# Designing a minibinder against a putative Comamonas drug resistance transporter

Target sequence, possibly a single domain of the transporter: MNRVQISSDKQNRTVHKASIDEPALLALAIDHVAQQLGLDSTAANVQVKAYVTSYQVGSLGDRKARIEVELIEGHEAANVALSAS

Starting binder, 75 residues: SPEDEERLRNLQFKAEMTRISLEIRQSPLDAARRAGRTGAMPPEEAREKAESLERRIARATRNLPEVEALIAALQ

Structure prediction before any mutation:
Amino acid sequence: MNRVQISSDKQNRTVHKASIDEPALLALAIDHVAQQLGLDSTAANVQVKAYVTSYQVGSLGDRKARIEVELIEGHEAANVALSAS
Amino acid sequence: SPEDEERLRNLQFKAEMTRISLEIRQSPLDAARRAGRTGAMPPEEAREKAESLERRIARATRNLPEVEALIAALQ
Repeated sequence: MNRVQISSDKQNRTVHKASIDEPALLALAIDHVAQQLGLDSTAANVQVKAYVTSYQVGSLGDRKARIEVELIEGHEAANVALSAS
Repeated sequence: SPEDEERLRNLQFKAEMTRISLEIRQSPLDAARRAGRTGAMPPEEAREKAESLERRIARATRNLPEVEALIAALQ
């Protein structure tokens, strides 16, 4: 009478998952763009705008998501107006 | 006035983005500090990452109350 012997190696792994909601995605993008420009996005003379949009890829109408970031850097008296407005 | 309403919206957005940025950076900062202590990351690399995050957190922390004060003045 033969027995069936089964030997298995366990796969040792950890799966790391994350979800990033839209406000957090925008904040990350703002931080990245500000860093590349040498700007402080939180400074009084910097106004921040960001939003998700889309663009067409190829001629068949495929669309991809895009984040648009605007950092509006004011100089002199306009700095106060830009930050306040 | 429409101008004040637009200014308020812009400041509120800026404050929200700043608060989220502070929130997002705390977990990676804690992780970098831990990795340096446990040896999961070279100490010099861990210190560089932590210091970069600390500088950004400090700037945002200093600036956020100023933005919130402007918001309060418009309400």

The site on the target spans a helical stretch from Pro23 to Gln35, a loop from Asp40 to Ala44, and a strand from Val46 to Ala50. The binder meets it with two helices.

None of these binders has been made or tested, so every structure and outcome is a prediction. Each step replaces one binder residue in the parent, the best design so far.

## Step 1: glycine in place of Arg56

Q: Arg56, in helix 2, packs against the target's Gln35 and hydrogen-bonds to it. Might glycine be expected to bind more poorly?

A: No; binding should be similar. Glycine makes no lasting contact, so the Gln35 interaction seems dispensable. The parent stays.

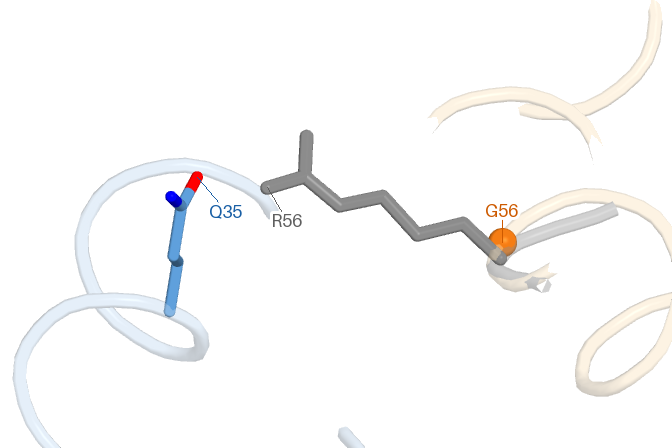
Glycine (orange) in place of Arg56 (gray), with the target's Gln35 (blue). Only one of the repeated predictions is pictured each time, with dashes for its possible hydrogen bonds; the discussion ignores those that don't recur across predictions.

## Step 2: glutamate in place of Phe13

Q: Phe13, in helix 1, rests on the target's Ile30, Val48, Lys49 and Ala50. Is glutamate predicted to strengthen or weaken binding?

A: It is predicted to weaken it greatly, and the parent stays. No reliable bound arrangement emerges, probably because a charged group is costly to bury against this largely nonpolar patch.

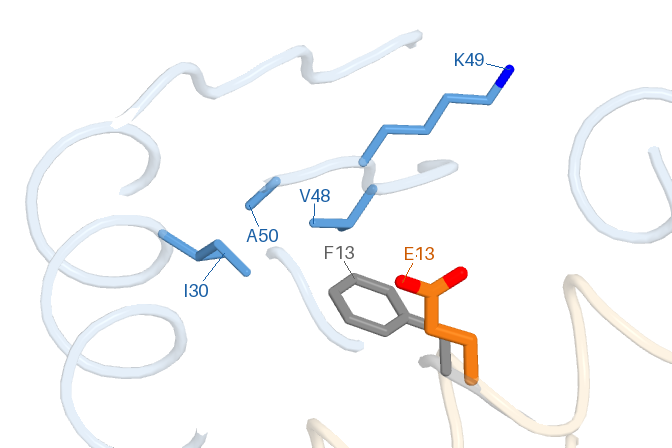
Glutamate in place of Phe13, with the target's Ile30, Val48, Lys49 and Ala50.

## Step 3: tyrosine in place of Glu16

Q: Glu16, in helix 1, only grazes the target's Pro23. Judge the tyrosine variant: does predicted binding drop?

A: No, it holds steady. Tyrosine lies against Pro23, and the binder's Arg25 gains packing with the target's Asp31, but the added contact apparently counts for little. The parent is kept.

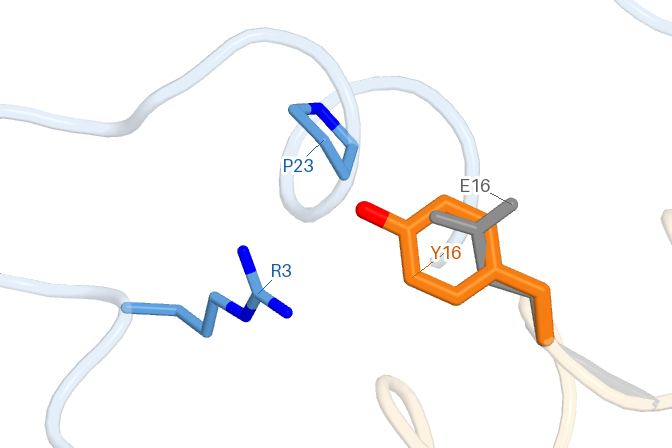
Tyrosine in place of Glu16, with the target's Arg3 and Pro23.

## Step 4: asparagine in place of Lys14

Q: Lys14, in helix 1, lies against the target's Thr42 and hydrogen-bonds to the backbone of Ala43 and Val46. True or false: asparagine changes predicted binding very little.

A: True, and the parent stays. Asparagine keeps those bonds and adds the backbone of Ser41, so a neutral donor seems sufficient. Elsewhere, the binder's Val67 meets the target's Ala44, while its Met17 leaves Pro23 and its Arg59 loses a salt bridge to Asp40.

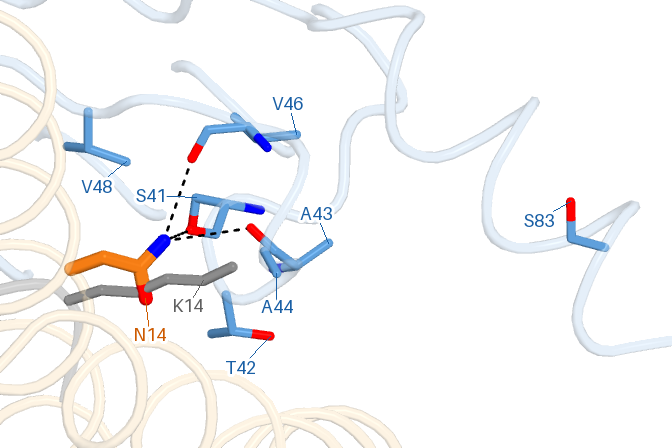
Asparagine in place of Lys14, with the target's Ser41 to Ala44 and Val46.

## Step 5: arginine in place of Leu74

Q: Leu74, near the end of helix 2, has no lasting target contact. Could you check whether arginine gives the target a stronger predicted partner?

A: No, an equivalent one. Arginine rests on the target's last residue, Ser85, and hydrogen-bonds to its backbone, but a chain end may be too mobile to offer much grip. The parent remains.

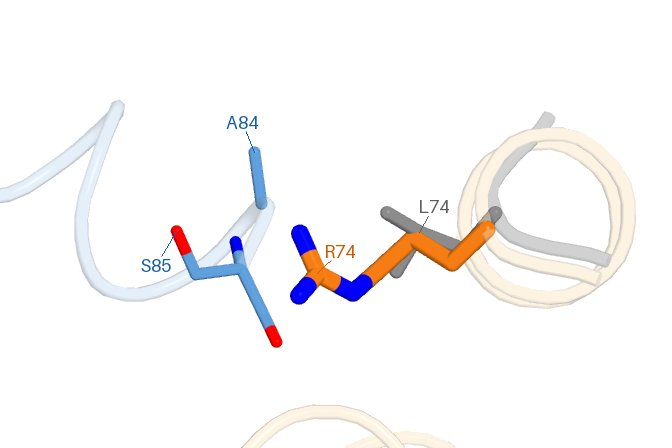
Arginine in place of Leu74, with the target's Ala84 and Ser85.

## Step 6: lysine in place of Arg59

Q: Arg59, in helix 2, packs against the target's Asp40 and forms a salt bridge with it. Might lysine be expected to bind more poorly?

A: No; binding should be comparable. Lysine merely brushes Asp40 and Thr42, suggesting that the bridge contributes little. The parent stands.

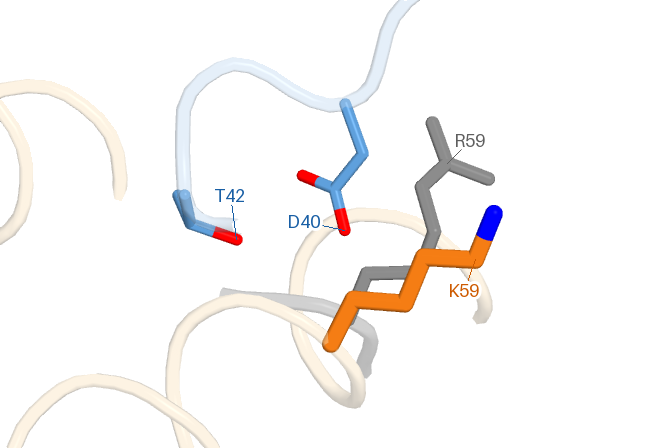
Lysine in place of Arg59, with the target's Asp40 and Thr42.

## Step 7: arginine in place of Glu48

Q: Glu48, in helix 2, makes no steady target contact. Is arginine predicted to strengthen or weaken binding?

A: Neither; predicted binding stays about the same. Arginine is also out of contact, which likely explains why reversing the charge matters so little. The parent stays.

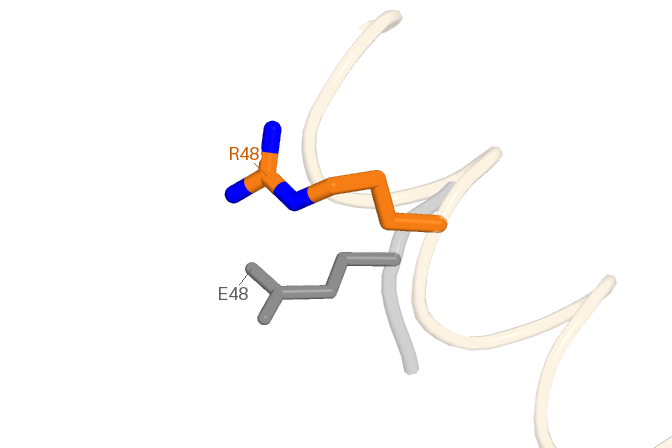
Arginine in place of Glu48, with no target residue near enough to draw.

## Step 8: glutamate in place of Lys14

Q: Lys14 touches the target's Thr42 and bonds to the backbone at Ala43 and Val46. Judge the glutamate variant: does predicted binding drop?

A: Yes, it drops steeply, and the parent is kept. The variant has no trustworthy pose. Unlike lysine and asparagine, a charged glutamate cannot donate hydrogen bonds, and it probably repels the backbone oxygens here.

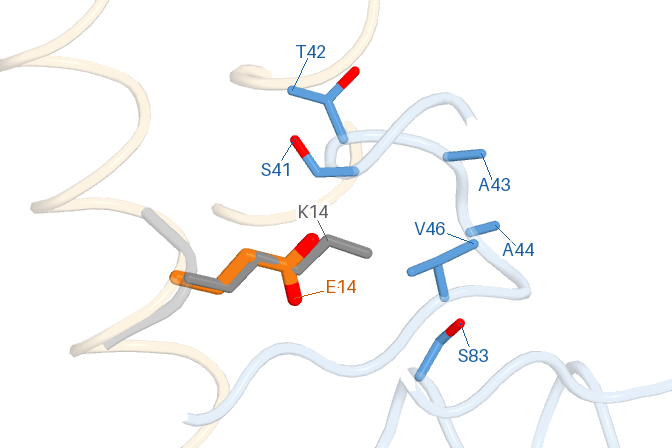
Glutamate in place of Lys14, laid onto the parent's pose, with the target's Ser41 to Ala44 and Val46.

## Step 9: isoleucine in place of Leu74

Q: Leu74 does not engage the target. True or false: isoleucine changes predicted binding very little.

A: True. Isoleucine makes no lasting contact either, so the target presumably has little way to tell them apart. The parent remains.

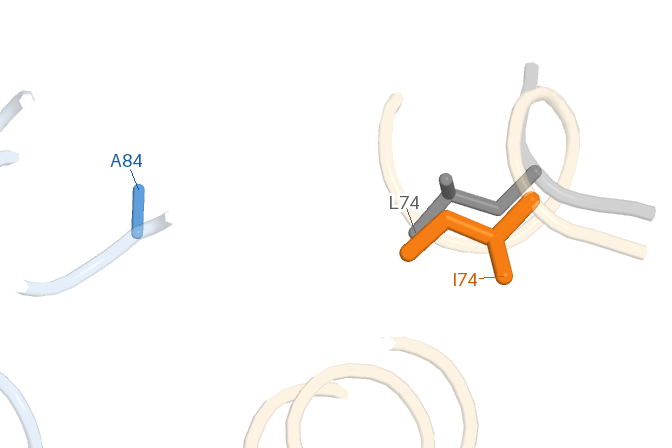
Isoleucine in place of Leu74, with the target's Ala84.

## Step 10: asparagine in place of Arg7

Q: Arg7, in helix 1, lies along the target's Ala84 and Ser85 and hydrogen-bonds to the Ala84 backbone. Does asparagine give the target a stronger predicted partner?

A: No, a comparable one. The shorter side chain lets go of the target, again suggesting that its tail matters little. The parent stands.

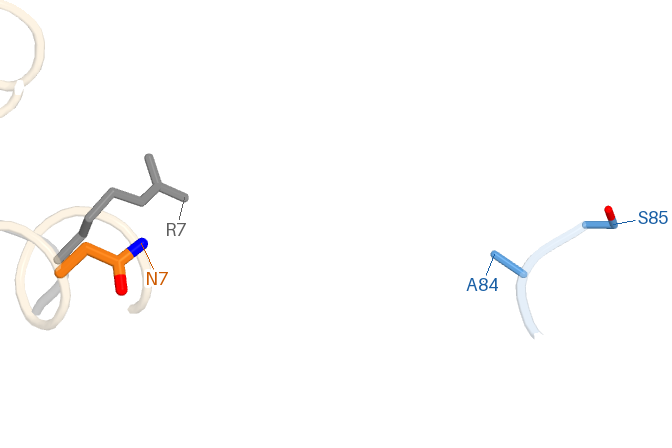
Asparagine in place of Arg7, with the target's Ala84 and Ser85.

## Step 11: lysine in place of Arg56

Q: Arg56 both packs against and hydrogen-bonds to the target's Gln35. Might lysine be expected to bind more poorly?

A: No; binding should be similar. Lysine keeps the bond without the packing and, like glycine, suggests a tolerant position. The parent stays.

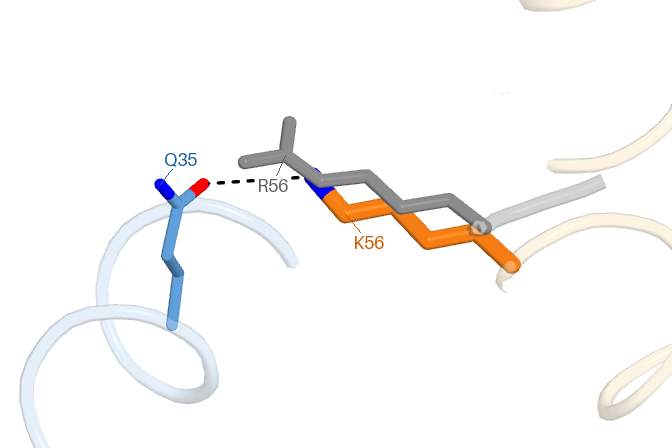
Lysine in place of Arg56, with the target's Gln35.

## Step 12: tryptophan in place of Arg25

Q: Arg25, in helix 1, forms a salt bridge with the target's Asp31. Is tryptophan predicted to strengthen or weaken binding?

A: It is predicted to strengthen it, and this variant becomes the parent. Tryptophan packs against Asp31, which gains a salt bridge to the binder's Arg56 and loses a hydrogen bond to the binder's Ser21. The broad ring may cover this surface better while Arg56 takes over the charge pairing.

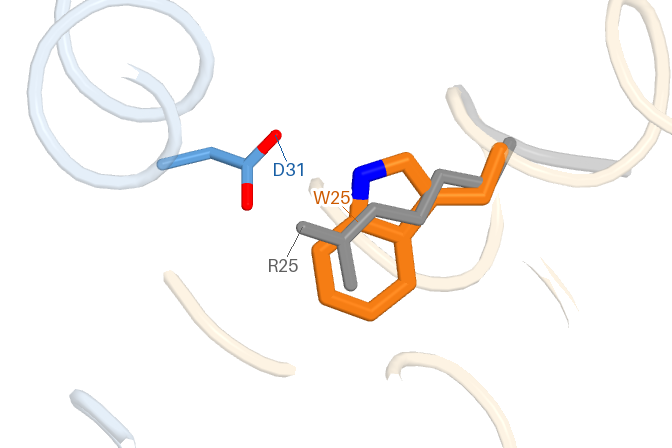
Tryptophan in place of Arg25, with the target's Asp31.

## Step 13: isoleucine in place of Thr18

Q: Thr18, in helix 1, sits against the target's Thr42. Judge the isoleucine variant: does predicted binding drop?

A: No, it climbs, and Ile18 is carried forward. Isoleucine meets the same residue, and the binder's Arg56 regains its hydrogen bond to the target's Gln35. A larger nonpolar side chain plausibly fits the Thr42 methyl group more snugly.

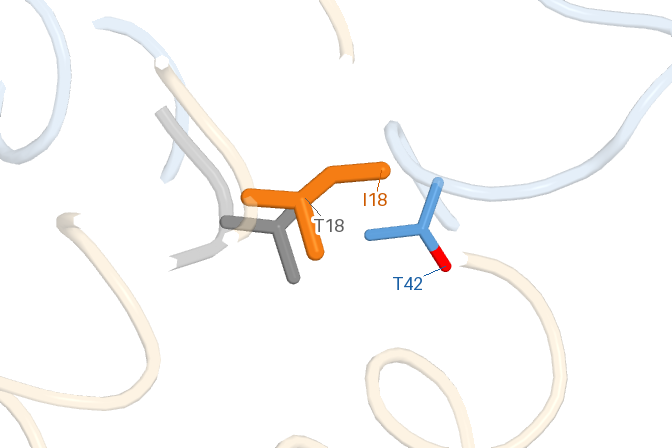
Isoleucine in place of Thr18, with the target's Thr42.

## Step 14: histidine in place of Phe13

Q: In this parent, Phe13 rests on the target's Leu26, Ile30, Lys49 and Ala50. True or false: histidine changes predicted binding very little.

A: False; predicted binding deteriorates sharply, and the parent stays. Histidine only skims the target's Val48 and Ala50. Its ring is probably too small and polar for this patch.

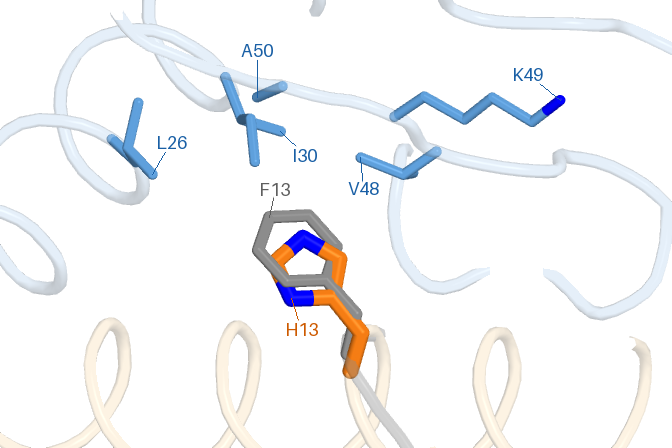
Histidine in place of Phe13, with the target's Leu26, Ile30 and Val48 to Ala50.

## Step 15: asparagine in place of Arg59

Q: Arg59 still packs against the target's Asp40 and pairs with its charge. Could you check whether asparagine gives the target a stronger predicted partner?

A: Yes, a stronger partner, and it becomes the parent. Asparagine keeps the packing without the salt bridge, and the binder's Trp25 gains a hydrogen bond to the target's Asp31. Meanwhile, the binder's Ile20 and Glu23 lose the target's Arg3, and its Arg56 loses the bond to Gln35. A compact side chain may suit the loop, but the contacts do not clearly explain the gain.

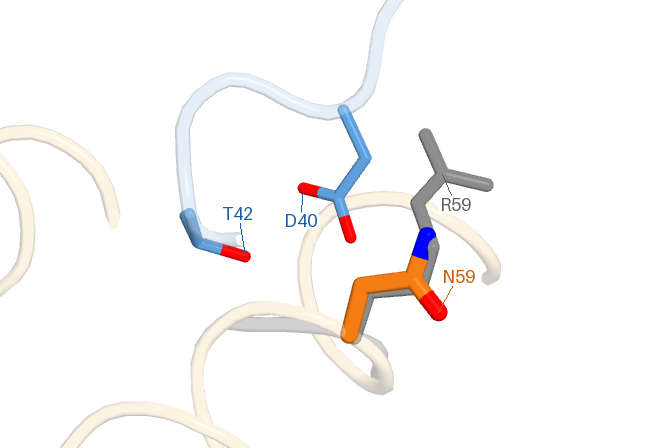
Asparagine in place of Arg59, with the target's Asp40 and Thr42.

## Step 16: arginine in place of Trp25

Q: Trp25 now packs against the target's Asp31 and hydrogen-bonds to it. Might arginine be expected to bind more poorly?

A: Yes, much poorer binding is expected, so the parent stays. Arginine restores its salt bridge, and the binder's Ser21 bonds to Asp31 again. However, the binder's Arg56 loses its Asp31 bridge and trades packing on Gln35 for a hydrogen bond, while its Asn59 comes away from Asp40. Tryptophan seems to support a better arrangement across both helices.

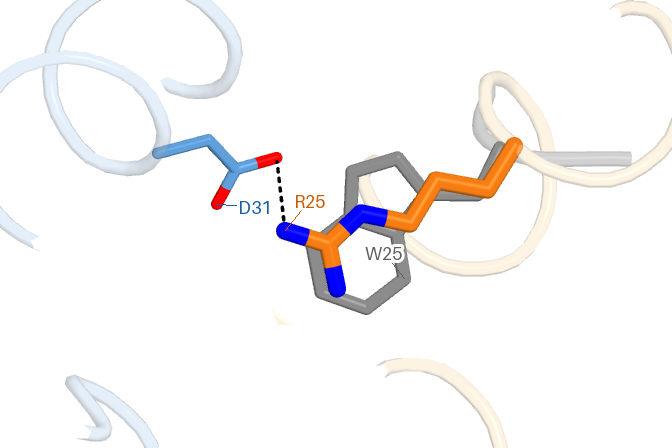
Arginine in place of Trp25, with the target's Asp31.

## Step 17: leucine in place of Phe13

Q: Phe13 covers the target's Leu26, Ile30, Val48, Lys49 and Ala50. Is leucine predicted to strengthen or weaken binding?

A: It is predicted to weaken it severely, and the parent is kept. Leucine holds no steady contact. The binder's Met17 loses the target's Pro23 and Ile30, and its Ile24 loses Ala24, although its Ala60 meets Thr42. Taken with glutamate and histidine, this suggests that the patch needs a large, flat side chain as well as a nonpolar one.

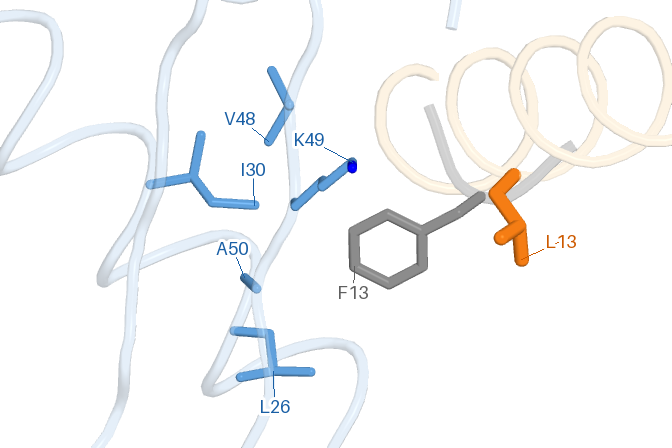
Leucine in place of Phe13, with the target's Leu26, Ile30 and Val48 to Ala50.

## Step 18: aspartate in place of Glu6

Q: Glu6, in helix 1, just brushes the target's Lys49. Judge the aspartate variant: does predicted binding drop?

A: No, it holds steady. Aspartate has no lasting contact, but there was probably little to lose. The parent remains.

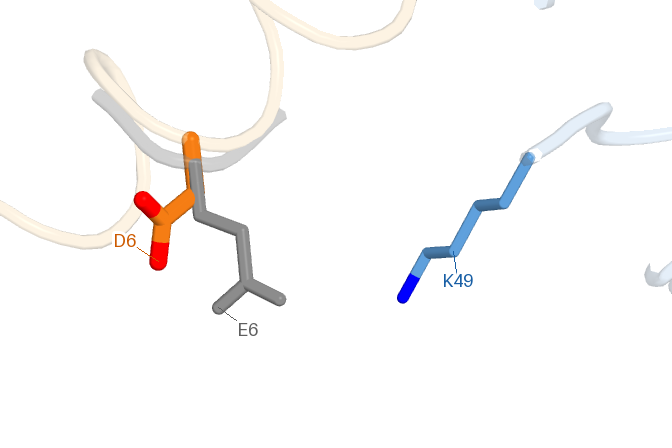
Aspartate in place of Glu6, with the target's Lys49.

## The final design

The best design comes from step 15 and carries Ile18, Trp25 and Asn59. It is predicted to bind far better than the starting binder, with a confidently modelled interface.

Final sequence: SPEDEERLRNLQFKAEMIRISLEIWQSPLDAARRAGRTGAMPPEEAREKAESLERRIANATRNLPEVEALIAALQ

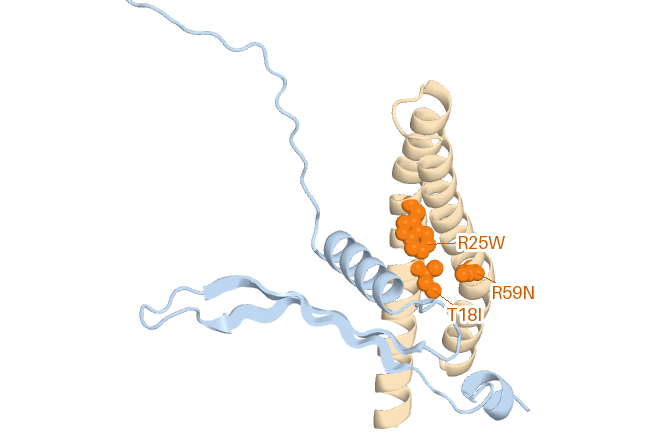
The final complex, with the target pale blue, the binder pale orange and the side chains that differ from the start as orange spheres.

## What this target wants

The predictions favor a nonpolar face on binder helix 1. Phe13 fills the patch between the target's helix and strand, and Ile18 meets the target's Thr42. The binder's Met17, Ile20 and Ile24 line the target's helix, though these were never varied.

Around that face, the predictions favor a hydrogen-bond donor, lysine or asparagine, at binder position 14 for the target's backbone. They prefer tryptophan at 25 against the target's Asp31, with the binder's Arg56 supplying the salt bridge, and asparagine at 59 beside the target's Asp40. The binder's Asn63, also never varied, hydrogen-bonds to Asp40 and Thr42.

The predictions argue against smaller or more polar residues at position 13, a negative charge at 14, and arginine at 25. They give little reward for contacts with the target's tail, and a salt bridge does not always make the best partner for an aspartate.